Side-chain replacements in a minibinder against ribosomal protein bS6

The site on small ribosomal subunit protein bS6, from Bacteria candidate phyla, posed a mixed chemical problem: aliphatic and aromatic side chains lay among acidic and basic ones, so a binder had to cover greasy surface without stranding charges. The starting binder had 67 residues. Computation, not experiment, supplied every structure and every effect on binding described here.

Target sequence: MCVKPYELVVLLHPDLEIDVDTPIAAVEKLIKGVGGTISKRDNWGKKRLAYPVRKQQFGIYIYFEVELDPQQIRPLEAALRITEEVMRFLIVNRVVEHRKPLDTPKQKEVTAAAEPAAEEGK

Starting binder: SPEYYRTLYNGDKIKIGDKTYRYLYSVFNVDENGNYTDSDERRAALEAEDGTRYYVPLEELMDLLYQ

Every replacement was made in the binder and judged against the running best, initially the starting design.

Step 1. The replacements were Lys19→Pro + Tyr21→Ser + Arg42→Ala + Asp63→Glu. The first two sites had no steady target contact. Loop residue Arg42 had paired with target Glu7 and lain against Trp44 and Tyr63, while helical Asp63 had hydrogen-bonded to target Ala50 and Tyr61. Once these were made, the predicted interaction was severely undermined. In a different pose, Ala42 touched only target Tyr61, and Glu63 reached target Tyr51 and Arg88. Losing the arginine's salt bridge and packing plausibly contributed.

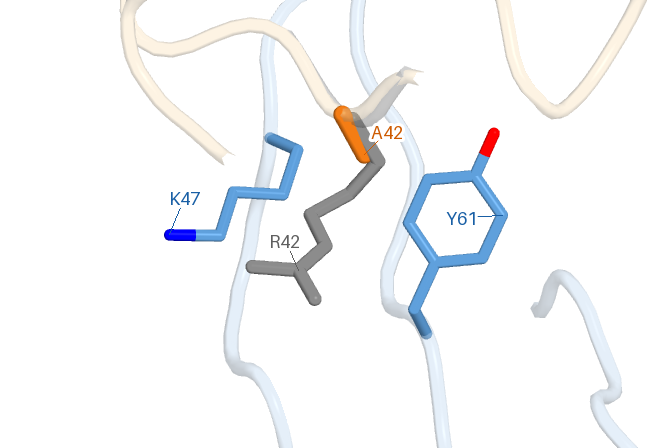
Arg42→Ala near target Lys47 and Tyr61, with the old binder laid onto the new pose (old side chain gray, new orange, target blue). Throughout, dashed lines are the polar contacts of just the one model drawn; the text goes by what most predictions agree on, which may be fewer bonds.

Step 2. The binder was altered by Thr7→Phe + Leu8→Phe in its first strand. Thr7 had contacted target Ile73 and Ile91 and hydrogen-bonded to Glu77; Leu8 had covered target Leu90 and Val92, its backbone pairing with Ile91 and Asn93. The modelled grip was greatly loosened. No reliable pose emerged; two rings may have crowded the paired strands.

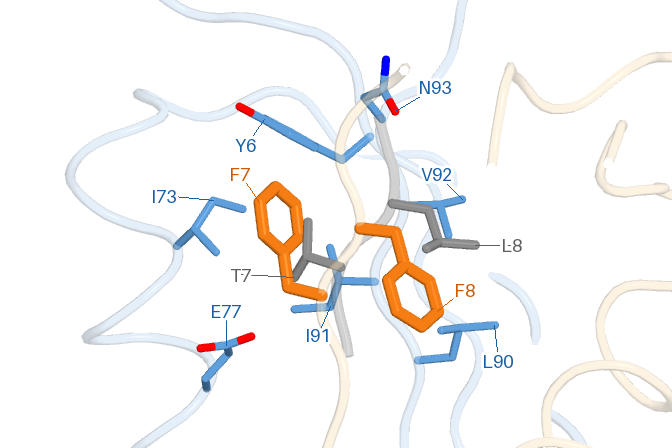
Thr7→Phe + Leu8→Phe near target Ile73, Glu77, Leu90, Ile91 and Val92.

Step 3. Thr7→Asn + Val56→Phe changed the same threonine and a strand valine without steady target contact. Introducing them sharply lowered predicted binding, and the binder could not be placed with confidence. Asparagine, like phenylalanine, lacks threonine's strand-favoring branched shape, although Phe56 could instead have disturbed the fold.

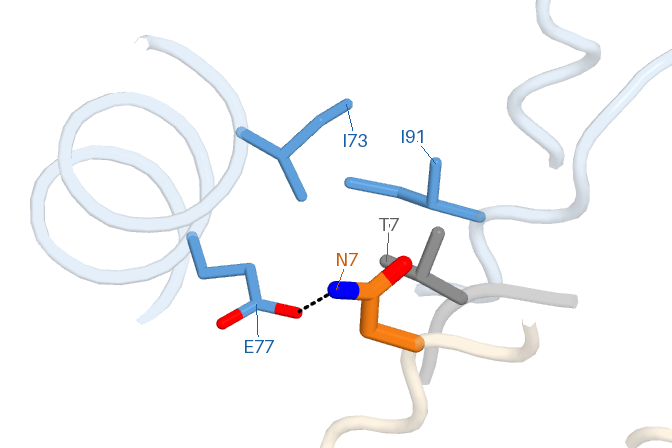
Thr7→Asn near target Ile73, Glu77 and Ile91.

Step 4. In Arg6→Ser + Leu64→Tyr, the loop arginine had rested on target Phe89, close to the like charge of Arg81; helical Leu64 had no steady partner. With these in place, the computed interaction was strengthened, giving a new running best. The pose shifted, Ser6 hydrogen-bonded to target Glu77 and Arg81, and Tyr64 met target Ala50 and Tyr51. Relieved repulsion and added packing could each have helped.

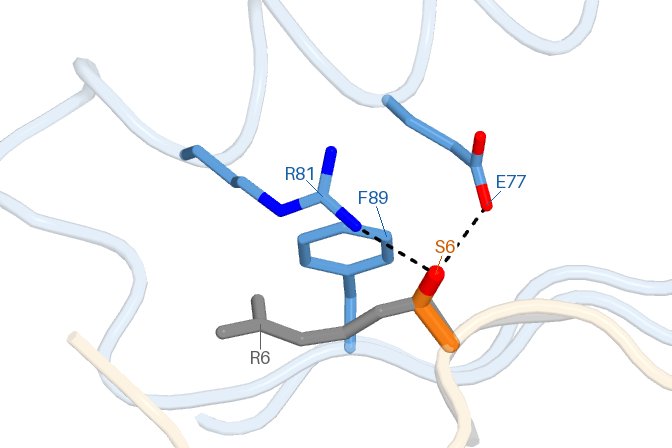
Arg6→Ser near target Glu77, Arg81 and Phe89, with the old binder laid onto the new pose.

Step 5. The binder received Leu8→Tyr + Asp38→Asn. Leu8 had lain on target Leu90 within the strand pairing, whereas loop residue Asp38 had no steady contact. The predicted grip was much loosened. Tyr8 kept the leucine's contacts, but the pose moved and binder Arg42 lost a salt bridge to target Glu65. The ring may have fitted less well, though the local contacts did not explain so large a loss.

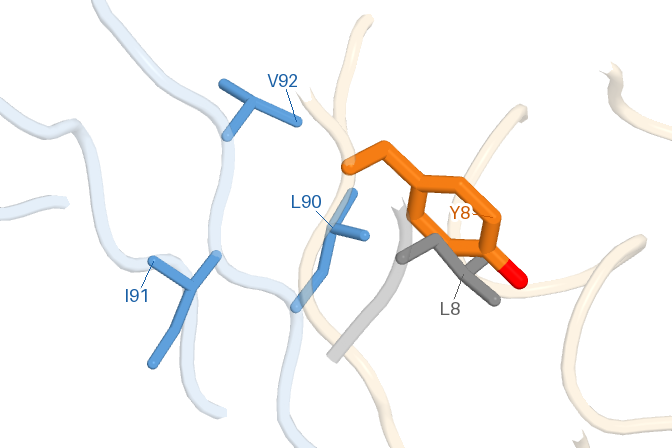
Leu8→Tyr near target Leu90, Ile91 and Val92.

Step 6. Tyr4→Asp + Tyr9→Val + Tyr25→Phe + Gln67→Phe came next. Tyr4 had no steady partner, strand residue Tyr9 had touched target Tyr6 and Asn93, and Tyr25 and Gln67 had grazed target Val95 and Tyr51, respectively. Introducing them greatly lowered predicted binding. Asp4 gained a salt bridge to target Arg81 and both phenylalanines found packing, while Val9 lost target Tyr6 and binder Arg42 lost a hydrogen bond to target Tyr63. No single cause could be assigned.

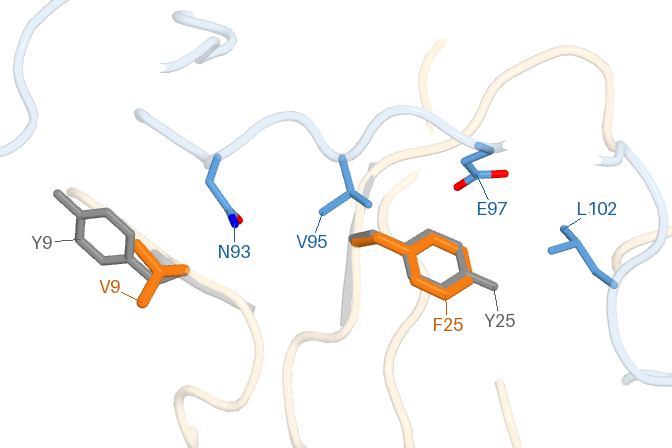
Tyr25→Phe + Tyr9→Val near target Asn93, Val95 and Glu97, with the old binder laid onto the new pose.

Step 7. Val30→Asn + Leu65→Ile affected a loop valine with no steady contact and a helical leucine resting on target Leu90. Once they were made, the modelled interaction was undermined. Ile65 still touched that leucine, but binder Asp63 lost a backbone hydrogen bond to target Arg88. Isoleucine suits helices less well, which may have contributed.

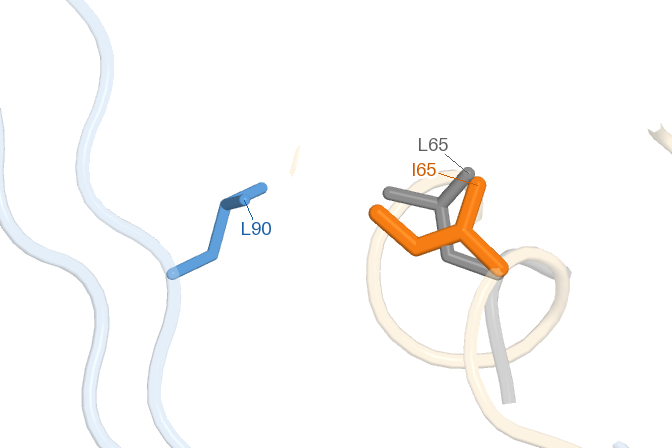
Leu65→Ile beside target Leu90, with the old binder laid onto the new pose.

Step 8. The binder was altered by Asn10→Thr + Glu59→Pro + Tyr64→Leu + Tyr66→Phe. Asn10 had hydrogen-bonded to target Asn93 and touched Val95; Glu59 had lain against target Trp44 and Tyr61 and paired with Lys47. Tyr64 had covered target Ala50 and Tyr51, and Tyr66 target Arg88. The predicted grip was tightened, and this became the running best. Thr10 retained the hydrogen bonds, Pro59 kept the packing without the salt bridge, and Phe66 added a backbone hydrogen bond to target Arg88. Proline may have steadied the start of the helix. Leu64 made no steady contact, suggesting that the tyrosine from step 4 was dispensable.

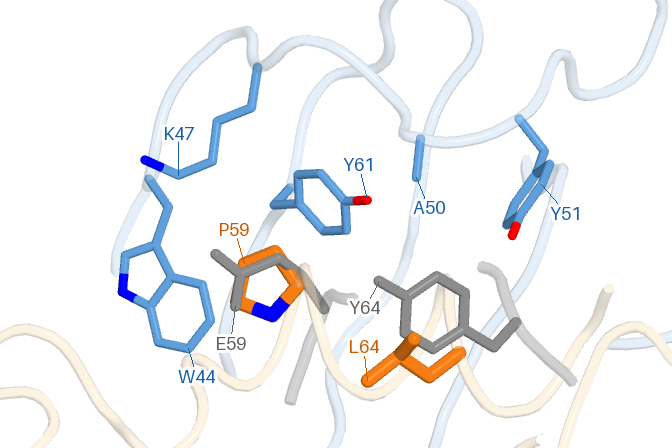
Glu59→Pro + Tyr64→Leu near target Trp44, Lys47, Ala50, Tyr51 and Tyr61.

Step 9. Phe28→Tyr + Val30→Lys changed loop residues that had touched target Arg99 and Leu102, respectively. Introducing them left predicted binding essentially intact, and the running best stood. Tyr28 hydrogen-bonded to target Lys40, while Lys30 had no steady partner. These loop contacts appeared exchangeable.

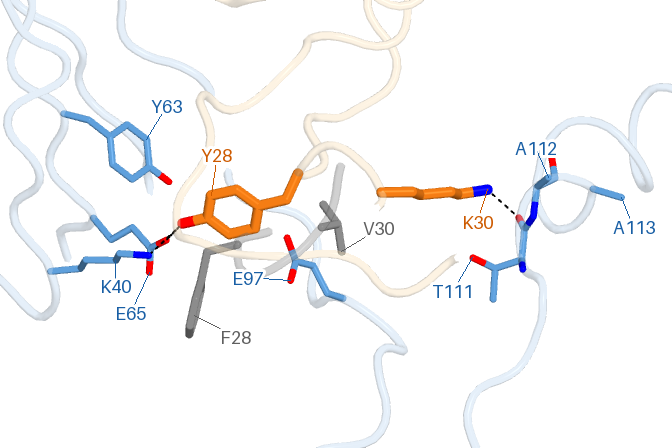
Val30→Lys + Phe28→Tyr with target Lys40, Tyr63, Glu65 and Glu97.

Step 10. The replacements were Tyr25→Glu + Ser26→Gly + Asp38→Ser + Leu65→Phe. On the third strand, Tyr25 had covered target Val95 and His98, and Ser26 had hydrogen-bonded to target Glu7. Asp38 had no steady contact, and Leu65 had only brushed target Leu90. Once these were made, the computed interaction was severely undermined. Glu25 and Gly26 scarcely reached the target, and Phe65 gained nothing. Lost packing and the missing hydroxyl were plausible causes.

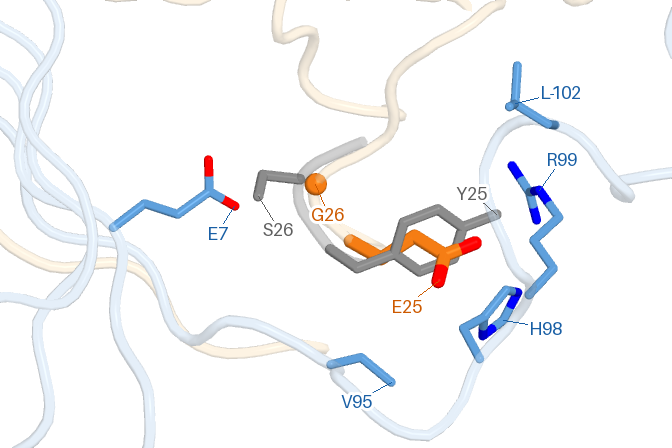
Tyr25→Glu + Ser26→Gly near target Glu7, Val95, His98 and Arg99.

Step 11. The binder received Arg42→Gly + Pro59→Leu. Arg42 had bridged target Glu7 and Glu65 and contacted Trp44 and Tyr63; Pro59 had rested on target Trp44, Lys47 and Tyr61. The modelled grip was loosened. Leu59 kept the proline's partners, whereas Gly42 had none. As in step 1, this pointed to the arginine, although lost proline rigidity could also have mattered.

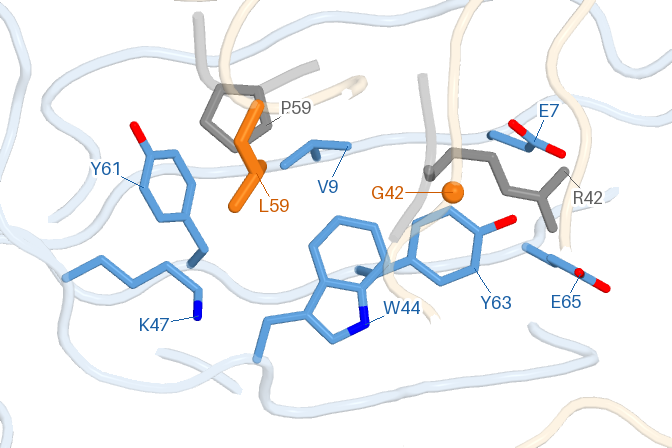
Pro59→Leu + Arg42→Gly near target Glu7, Trp44, Lys47, Tyr61, Tyr63 and Glu65.

Step 12. Leu8→Ala + Tyr23→His + Leu58→Val + Gln67→Ile changed residues that had lain, in order, on target Leu90, Val92, Val9 with Trp44, and Tyr51. Introducing them sharply lowered predicted binding and left the pose uncertain. Shrinking three hydrophobic side chains together probably removed too much packing.

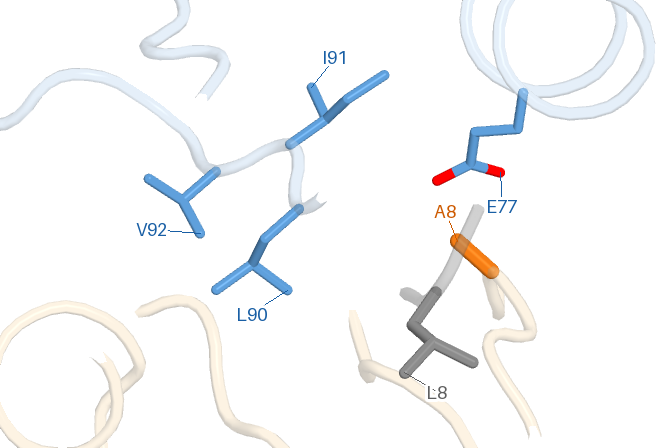
Leu8→Ala near target Glu77, Leu90, Ile91 and Val92.

Step 13. Leu8→Ser + Tyr25→Met + Val30→Ala + Leu61→Phe followed. Leu8 had contacted target Leu90, Tyr25 target Val95 and His98, and Val30 target Leu102; helical Leu61 had grazed target Leu90. With these made, the predicted interaction was greatly undermined, and no dependable pose was found. Larger and smaller residues at position 8 had now both accompanied heavy losses, suggesting a fit to leucine, though it was never changed alone.

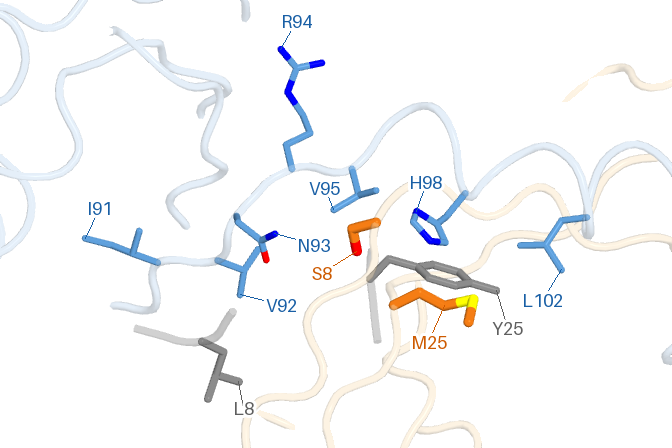
Leu8→Ser + Tyr25→Met near target Ile91, Val92, Val95 and His98, with the variant laid onto the earlier design's pose.

Step 14. The binder was altered by Ser6→Tyr + Val30→Ile. In the running best, Ser6 had held target Ile91 through its backbone, and Val30 had touched target Leu102. The computed grip was kept about as it was, and neither replacement was retained. Tyr6 of the binder made backbone hydrogen bonds to target Phe89 and Ile91, while Ile30 lost contact. Position 6 thus seemed to tolerate uncharged residues of quite different size.

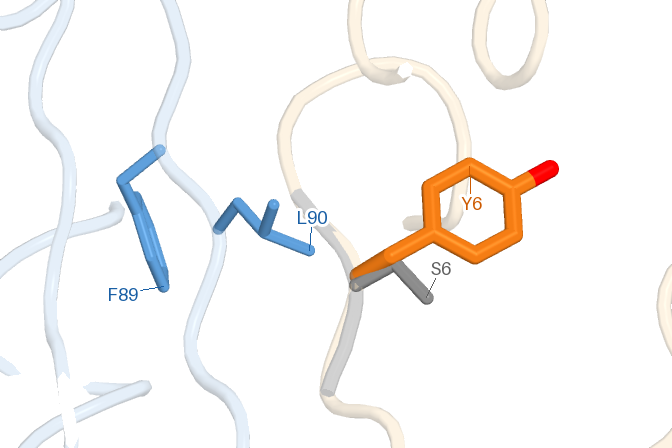
Ser6→Tyr near target Phe89 and Leu90.

Step 15. Tyr9→Leu + Phe28→Ser replaced a strand residue that had touched target Tyr6 and Asn93 and a loop residue that had touched target Arg99. Introducing them raised predicted binding, and both entered the running best. Leu9 kept only target Asn93, and Ser28 had no steady partner. Elsewhere, binder Ser6 hydrogen-bonded to target Arg81, and binder Tyr23 to the backbone of target Asn93. The gain may have come from this reseating rather than from either new side chain's contacts.

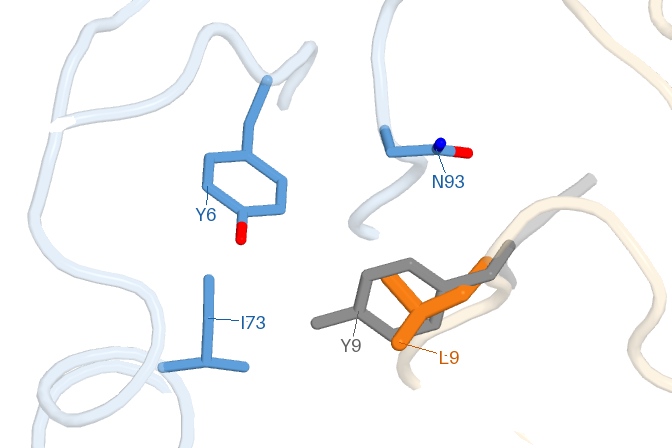
Tyr9→Leu near target Tyr6, Ile73 and Asn93.

Step 16. In Tyr4→Asp + Tyr55→Asp, the loop tyrosine had brushed target Arg81, and the strand tyrosine had no steady contact. Once both were replaced, the modelled interaction was undermined. Asp4 had no partner, while Asp55 paired with target Arg99 and touched Leu102. Binder Leu65 left target Leu90, a loss that the new salt bridge may have failed to offset.

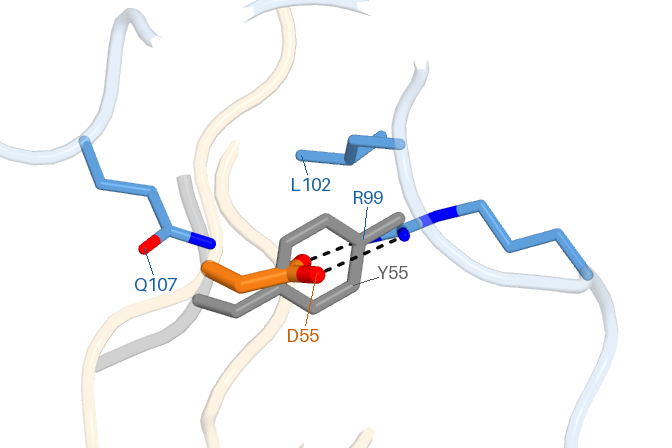
Tyr55→Asp near target Arg99, Leu102 and Gln107, with the old binder laid onto the new pose.

The best design overall came from step 15 and carried Arg6→Ser + Tyr9→Leu + Asn10→Thr + Phe28→Ser + Glu59→Pro + Tyr66→Phe. It was predicted to bind far better than the start, with a confidently modelled interface.

Final binder: SPEYYSTLLTGDKIKIGDKTYRYLYSVSNVDENGNYTDSDERRAALEAEDGTRYYVPLPELMDLLFQ

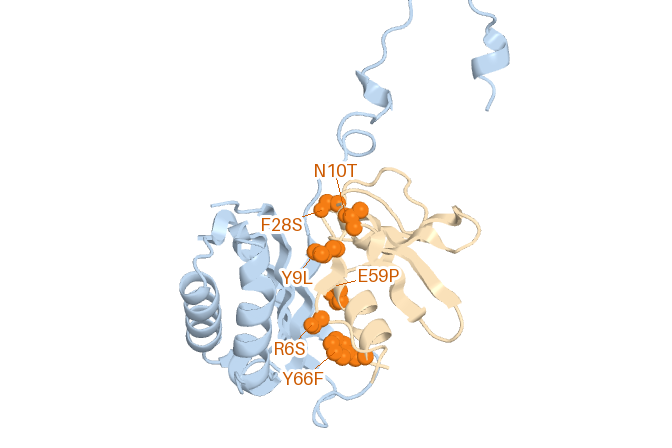
The whole final complex, with the target pale blue, the binder pale orange and side chains that differ from the start as orange spheres.

The predictions favored a binder strand paired with target Ile91 and Asn93. Along it they favored an uncharged residue at 6 near target Arg81, threonine at 7 against target Ile73 and Glu77, leucine at 8 on target Leu90, leucine at 9, and a small hydrogen-bonding residue at 10. Binder Arg42 and Ser26 supplied partners for target Glu7, while binder Tyr23 and Tyr25 covered target Val92 and Val95. The helix presented largely nonpolar side chains: Leu58 and Pro59 against target Trp44, Met62 (never varied) across target Val9, Tyr61, Phe89 and Leu90, Leu65 on target Leu90, and Phe66 on target Arg88.

The predictions disfavored resizing binder Thr7 or Leu8, truncating Arg42, stripping side chains from positions 25 and 26, and trading central packing for peripheral salt bridges. Because replacements always came in groups, each preference remained an inference.